# Designing a minibinder for the B3 domain-containing protein At2g33720-like from Rosoideae

Target sequence: MAETLLFPSLFASTREEQHLPCALNQAEHRGLDLGLSLGSIAYDPWIIKKKLTVSDLGELSRLLVPKSLTQKHVLRFMNKSLNERVHSSNGELVTVYDCDMKSKHELVFKYWPSSKSYVLQANWKKEFVNVRKLKEGDQIGLYWDARRSIFVFSLLKRAD

Starting binder: QNYTLEQLKSIFAEYIKKNSVDETLKLYSDIKEAIAGKKSDKFMEEFKQFVLKIVTEKEREEQ

All structures and binding outcomes here are computed predictions, and none has been measured.

## D22S

Would you say D22S pushes the binder's predicted affinity up or down? Up. In helix 2, D22 packs against the target's N123 and K126 and forms a salt bridge with K126. Serine trades these contacts for a hydrogen bond to N123. It also removes a negative charge near the target's E127, which may help. This design becomes the parent sequence.

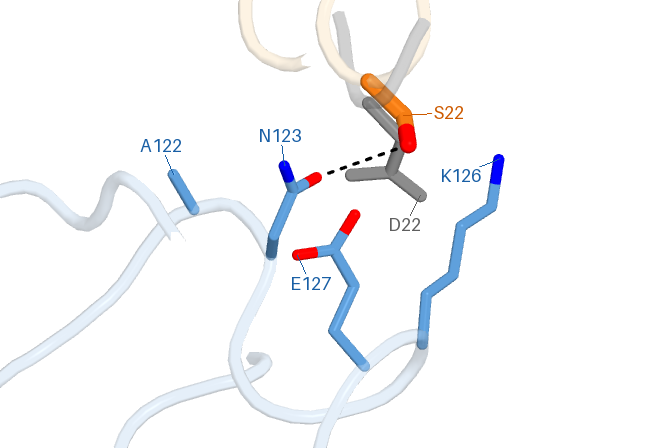
D22S beside target A122, N123, K126 and E127, with the old side chain gray, the new one orange and target residues blue. The close-ups each come from a single predicted structure, whose polar contacts are dashed; the text counts only contacts that most of the models share.

## L52F

Could L52F cost the binder some of its grip? Yes, the modelled grip loosens. From helix 3, L52 rests against the target's N90, E92, L93 and V108. With phenylalanine, the binder adopts a different pose, and the ring meets target L60, R62, W112, S115 and V119. It is probably too bulky for the original site.

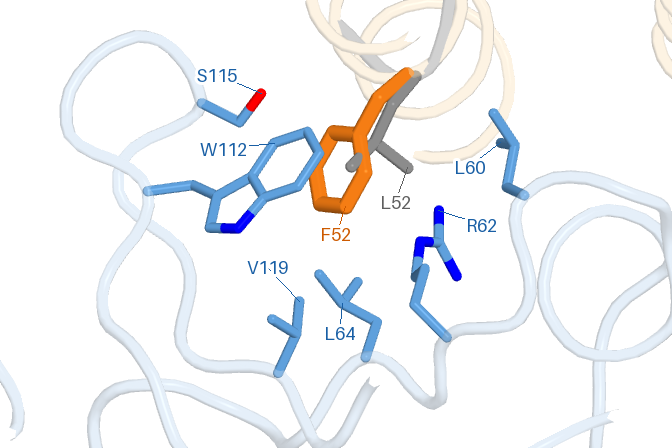
L52F with target L60, R62, L64, W112, S115 and V119, the old binder overlaid on the new pose.

## Y28L

Briefly, what does Y28L do to predicted binding? It impairs it severely. Y28, in helix 2, lies against the target's L93 and E106, while the leucine design cannot be placed with confidence. A broad aromatic ring may cover this strand surface in a way that leucine cannot.

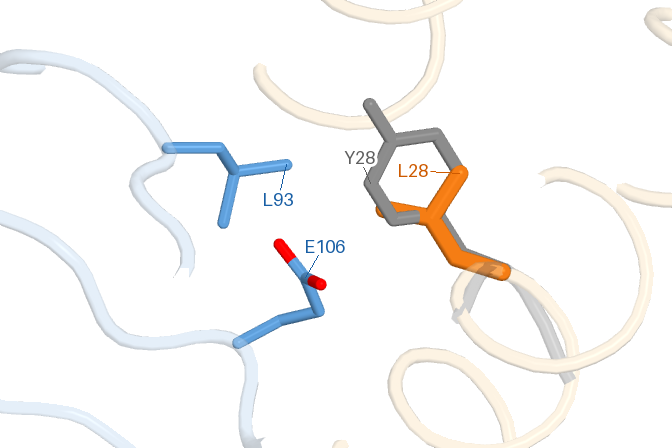
Y28L overlaid on the earlier pose, beside target L93 and E106.

## L25K

Should L25K be avoided? Yes, predicted binding drops sharply. L25, a turn before Y28, touches the same target pair, L93 and E106. Lysine might in principle pair with E106, but no reliable pose emerges. Burying a charge against L93 is likely too costly.

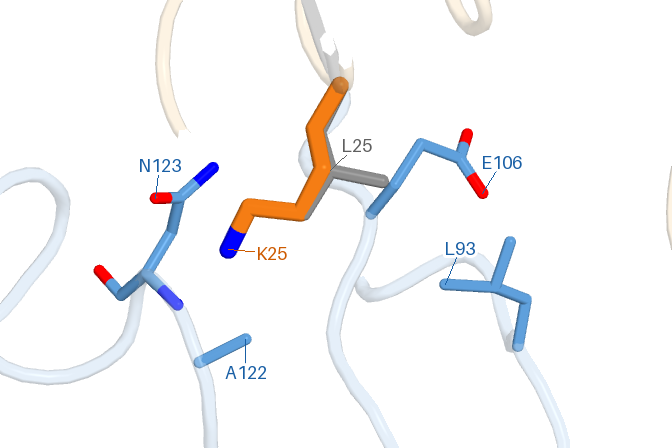
L25K overlaid on the earlier pose, near target L93, E106, A122 and N123.

## K32Y and E59W

Which is predicted to bind more tightly, the design with K32Y and E59W or the parent sequence? The parent sequence. In helix 2, K32 makes a hydrogen bond to the target's T95 and a salt bridge with E106, whereas tyrosine finds no lasting contact. In helix 3, E59 only grazes target A122, but tryptophan packs against Q121 and A122 and hydrogen-bonds to the A122 backbone. The pose shifts. Losing the lysine may outweigh these gains, though neither edit is tested alone.

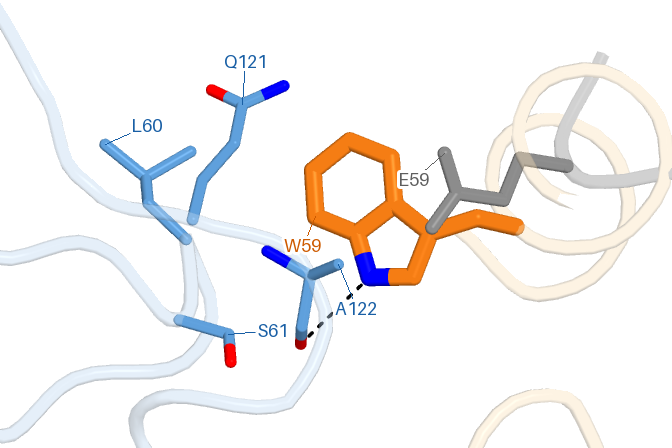
E59W beside target L60, S61, Q121 and A122.

## S22E

In your view, does S22E raise or lower the expected affinity? It lowers it. Glutamate replaces serine's hydrogen bond to target N123 with packing against N123 and K126, and restores the K126 salt bridge. However, it sits close to the like-charged E127, and binder L25 loses contact with target E106. Serine now beats both acids, suggesting that a small neutral group suits this spot.

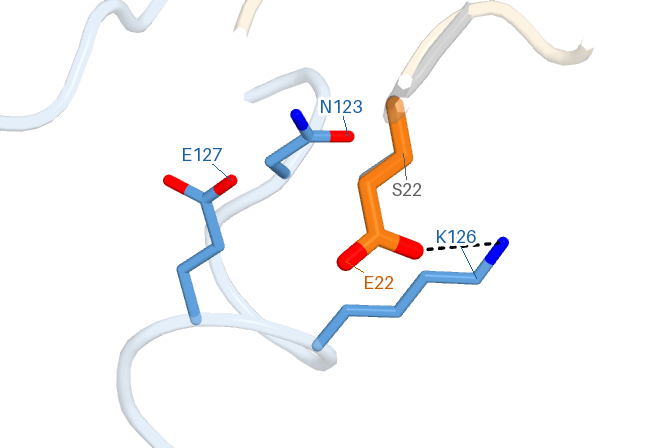
S22E with target N123, K126 and E127, the old binder overlaid on the new pose.

## E33D and E59M

Could E33D and E59M together loosen the binder's hold? No, the predicted hold becomes much tighter. In helix 2, E33 hardly reaches the target's K104, while aspartate forms a salt bridge with it. Methionine turns the slight contact at position 59 into packing against target Q121 and A122. The pose shifts, and binder T56 gains a hydrogen bond to target N90. Either edit could be responsible, and both enter the parent sequence.

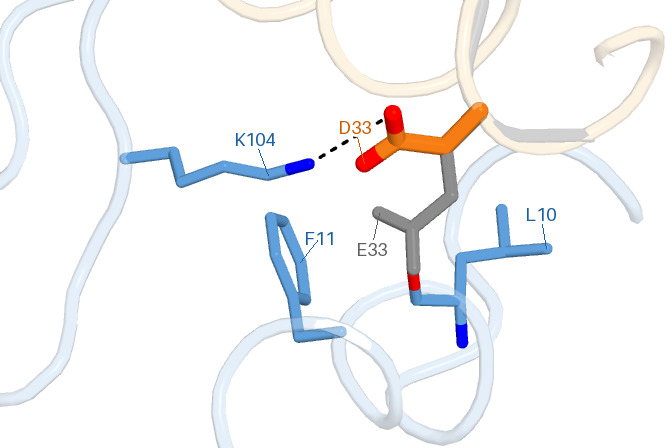
E33D with target L10, F11 and K104, the old binder overlaid on the new pose.

## L52A

In short, how does L52A affect modelled binding? It improves it. Of leucine's partners on the target, alanine keeps only L93. Binder Q49 and T56 lose hydrogen bonds, but K48, Q49 and K53 gain packing against target E92, R85 and N90, respectively. A smaller side chain may let helix 3 settle more comfortably. L52A joins the parent sequence.

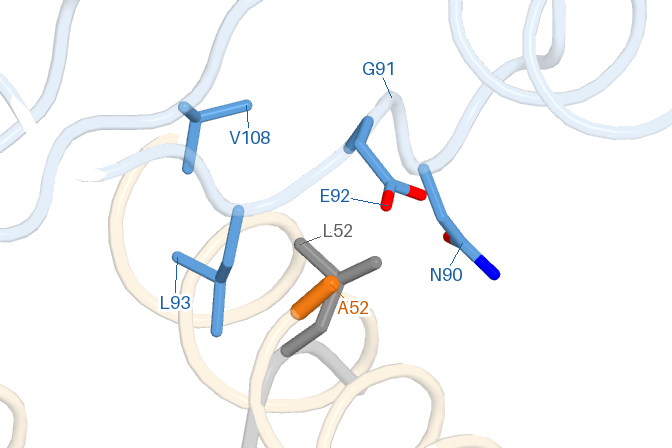
L52A beside target N90, G91, E92, L93 and V108.

## L25Q and A52V

Is the pairing of L25Q and A52V one to avoid? Yes, predicted binding falls steeply. In the parent sequence, L25 touches the target's L93, E106 and N123, and A52 also meets L93. The new design has no dependable pose. Glutamine brings polarity to a hydrophobic contact and valine adds branched bulk, so either or both could be at fault.

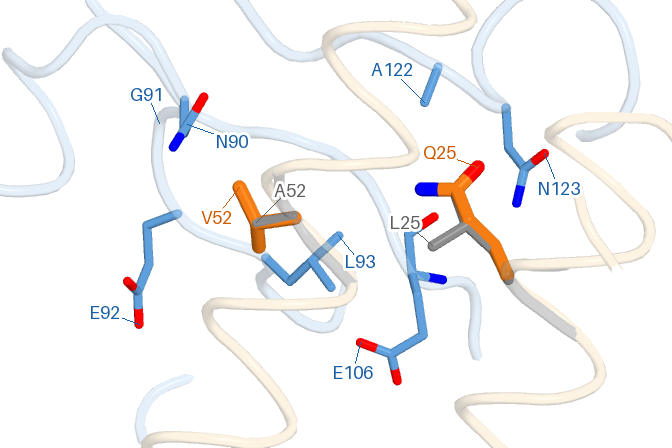
L25Q and A52V overlaid on the earlier pose, near target N90, G91, E92, L93, E106, A122 and N123.

## K53A

Compare the K53A design with the parent sequence: which should bind more tightly? Neither, as the predictions look equivalent. K53, in helix 3, leans on the target's loop residue N90, which alanine scarcely reaches. That contact appears dispensable, and the parent sequence is kept.

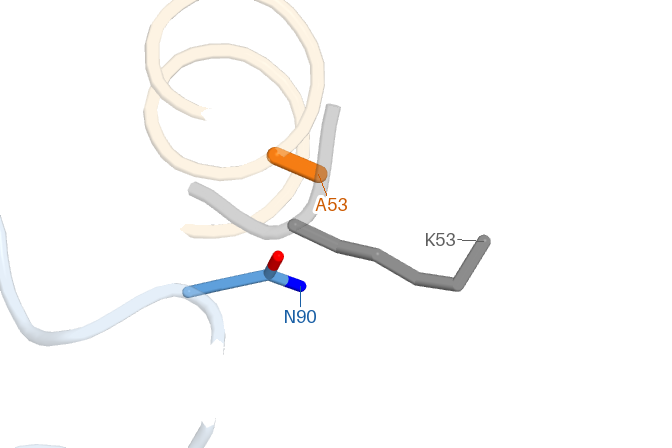
K53A beside target N90.

## K53R

Which way do you think K53R moves the predicted affinity? Neither way, it seems. Arginine keeps the positive charge and rests against target N90 as lysine does, offering no reason to switch.

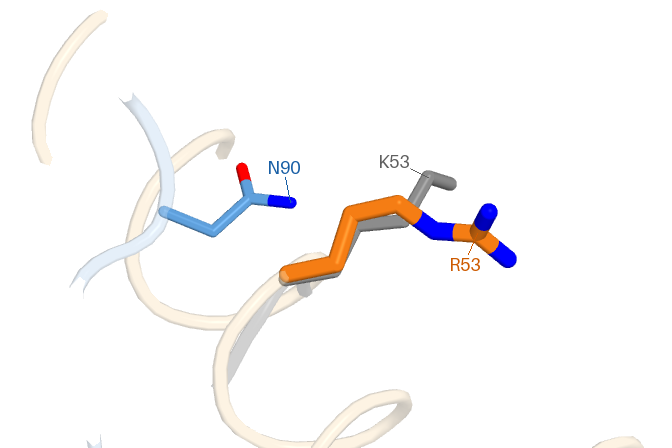
K53R beside target N90.

## E45V

Might E45V weaken the binder's grip? No, the computed grip stays about the same. In helix 3, E45 forms a salt bridge with the target's R85 but also lies near the negative E92. Valine only brushes R85, so the lost attraction and the relieved repulsion may cancel. The parent sequence keeps E45.

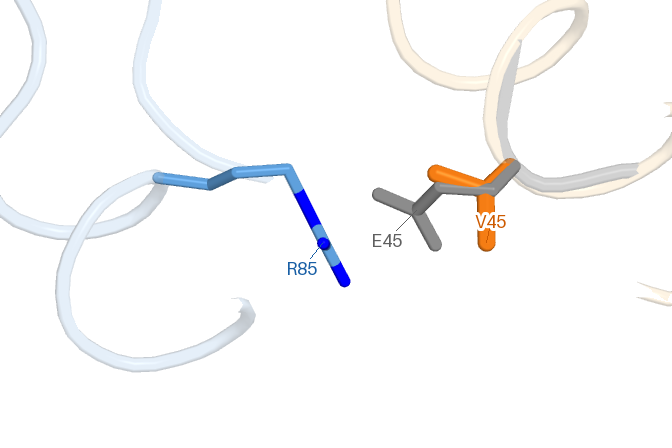
E45V with target R85, the old binder overlaid on the new pose.

## A52M

In a word or two, what does A52M do to predicted binding? Greatly impairs it. Methionine extends beyond alanine's contact with target L93 to N90, G91 and E92. Meanwhile, binder S22 loses its hydrogen bond to target N123, L25 loses contact with N123, and Q49 leaves R85. The added bulk probably props the binder away from these partners.

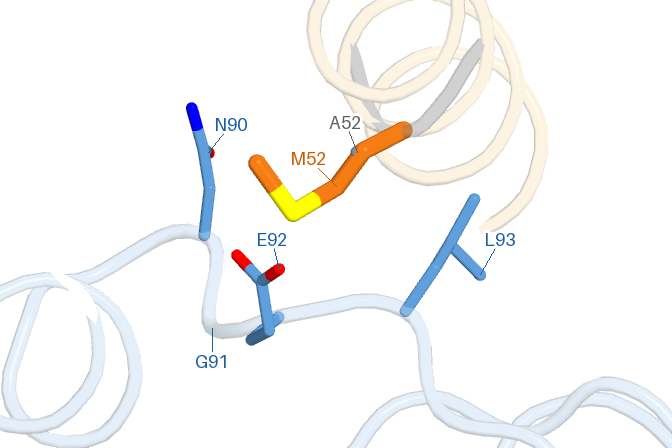
A52M with target N90, G91, E92 and L93, the old binder overlaid on the new pose.

## R60Y

Should R60Y be ruled out? Not necessarily, since it is predicted to be neutral. Late in helix 3, R60 hydrogen-bonds to the backbone of target S89 but sits near the positive K110. Tyrosine removes that repulsion and hydrogen-bonds to K110 instead. The exchange seems even, and R60 stays.

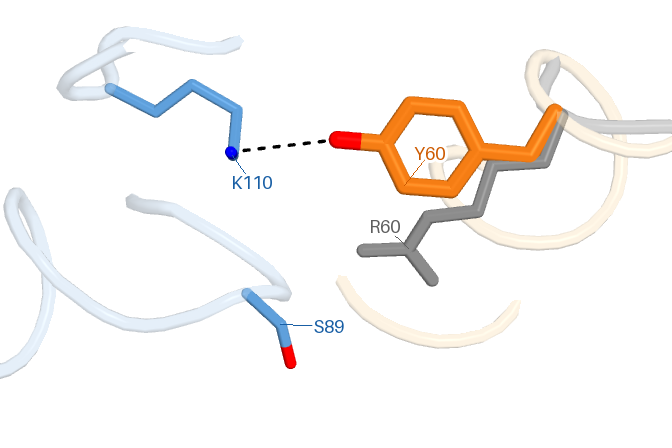
R60Y with target S89 and K110, the old binder overlaid on the new pose.

## K48E

Between the K48E design and the parent sequence, which has the tighter predicted binding? The parent sequence, by a wide margin. In helix 3, K48 packs against the target's E92 and L93 and forms a salt bridge with E92, despite the positive R85 nearby. Glutamate still touches L93 but faces E92 with a like charge. Turning that attraction into repulsion likely explains the loss.

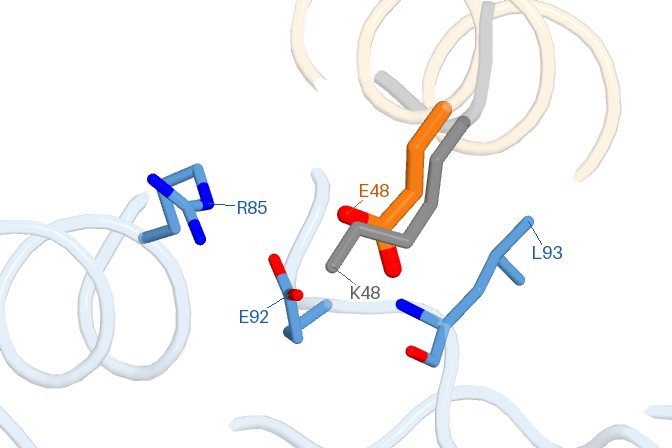
K48E beside target R85, E92 and L93.

## K53Q

Would you expect K53Q to push the modelled affinity up or down? Neither, apparently. Glutamine preserves lysine's packing against target N90 without the charge. Together with the alanine and arginine designs, this suggests a tolerant position. The parent sequence is unchanged.

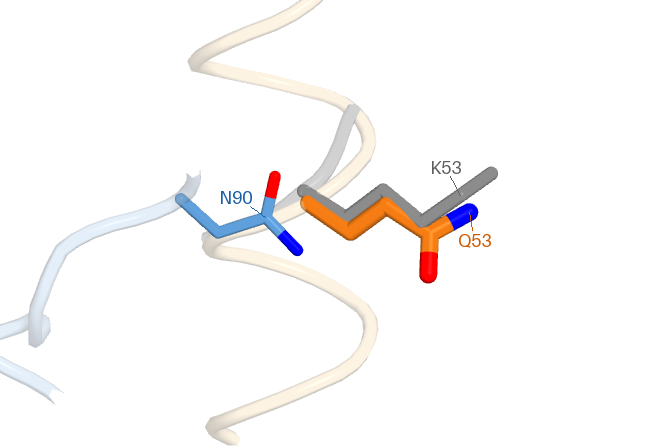
K53Q beside target N90.

## D33N

Could D33N cost the binder some grip? No, the predicted grip is much as before. Asparagine gives up the salt bridge to target K104 and makes no stable contact in its place. The bridge therefore seems inessential, hinting that the earlier joint gain owes more to M59 or the shifted pose. D33 is retained.

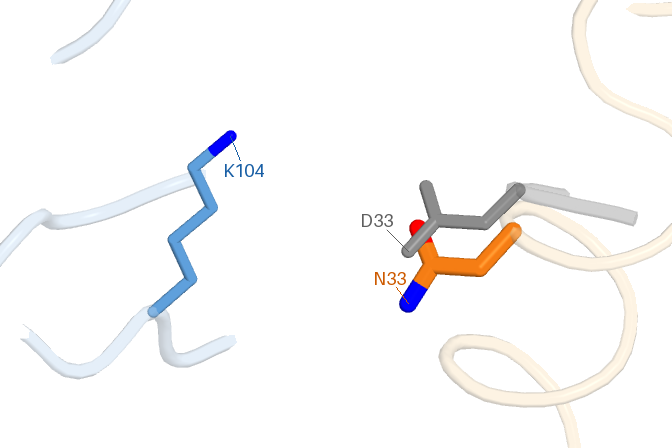
D33N beside target K104.

## What this target wants from a binder

The best design carries D22S, E33D, L52A and E59M. It has a confidently modelled interface and is predicted to bind far better than the starting binder.

Final sequence: QNYTLEQLKSIFAEYIKKNSVSETLKLYSDIKDAIAGKKSDKFMEEFKQFVAKIVTEKMREEQ

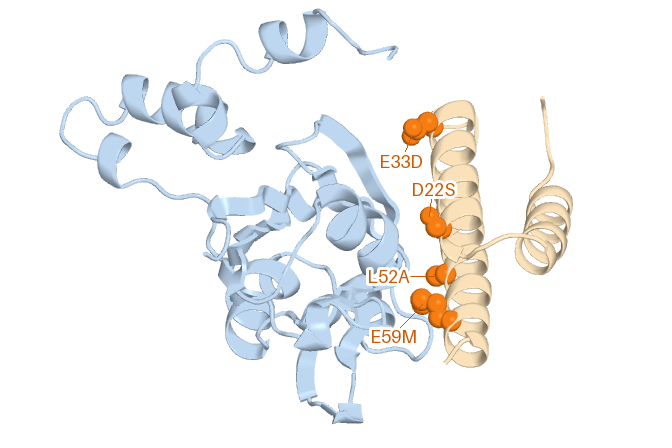
The final complex, with the target pale blue, the binder pale orange and side chains that differ from the start as orange spheres.

The predictions favor a hydrophobic cluster around the target's L93, built from binder L25, Y28, V51 and A52. Leucine suits position 25 and an aromatic ring suits 28, while alanine does best among the residues tried at 52.

Around this cluster, they favor lysine at binder position 48 to pair with target E92, and a small neutral serine at 22 to hydrogen-bond with target N123. Binder K32, reaching target T95 and E106, and M59, lying against target V108, Q121 and A122, also look worth keeping, although neither is tested in isolation. Binder positions 33, 45, 53 and 60 tolerate the single edits tried.

The predictions argue against a charge at binder position 25, leucine at 28, an acid at 22 or 48, and bulk at 52, even when the larger side chain touches more of the target.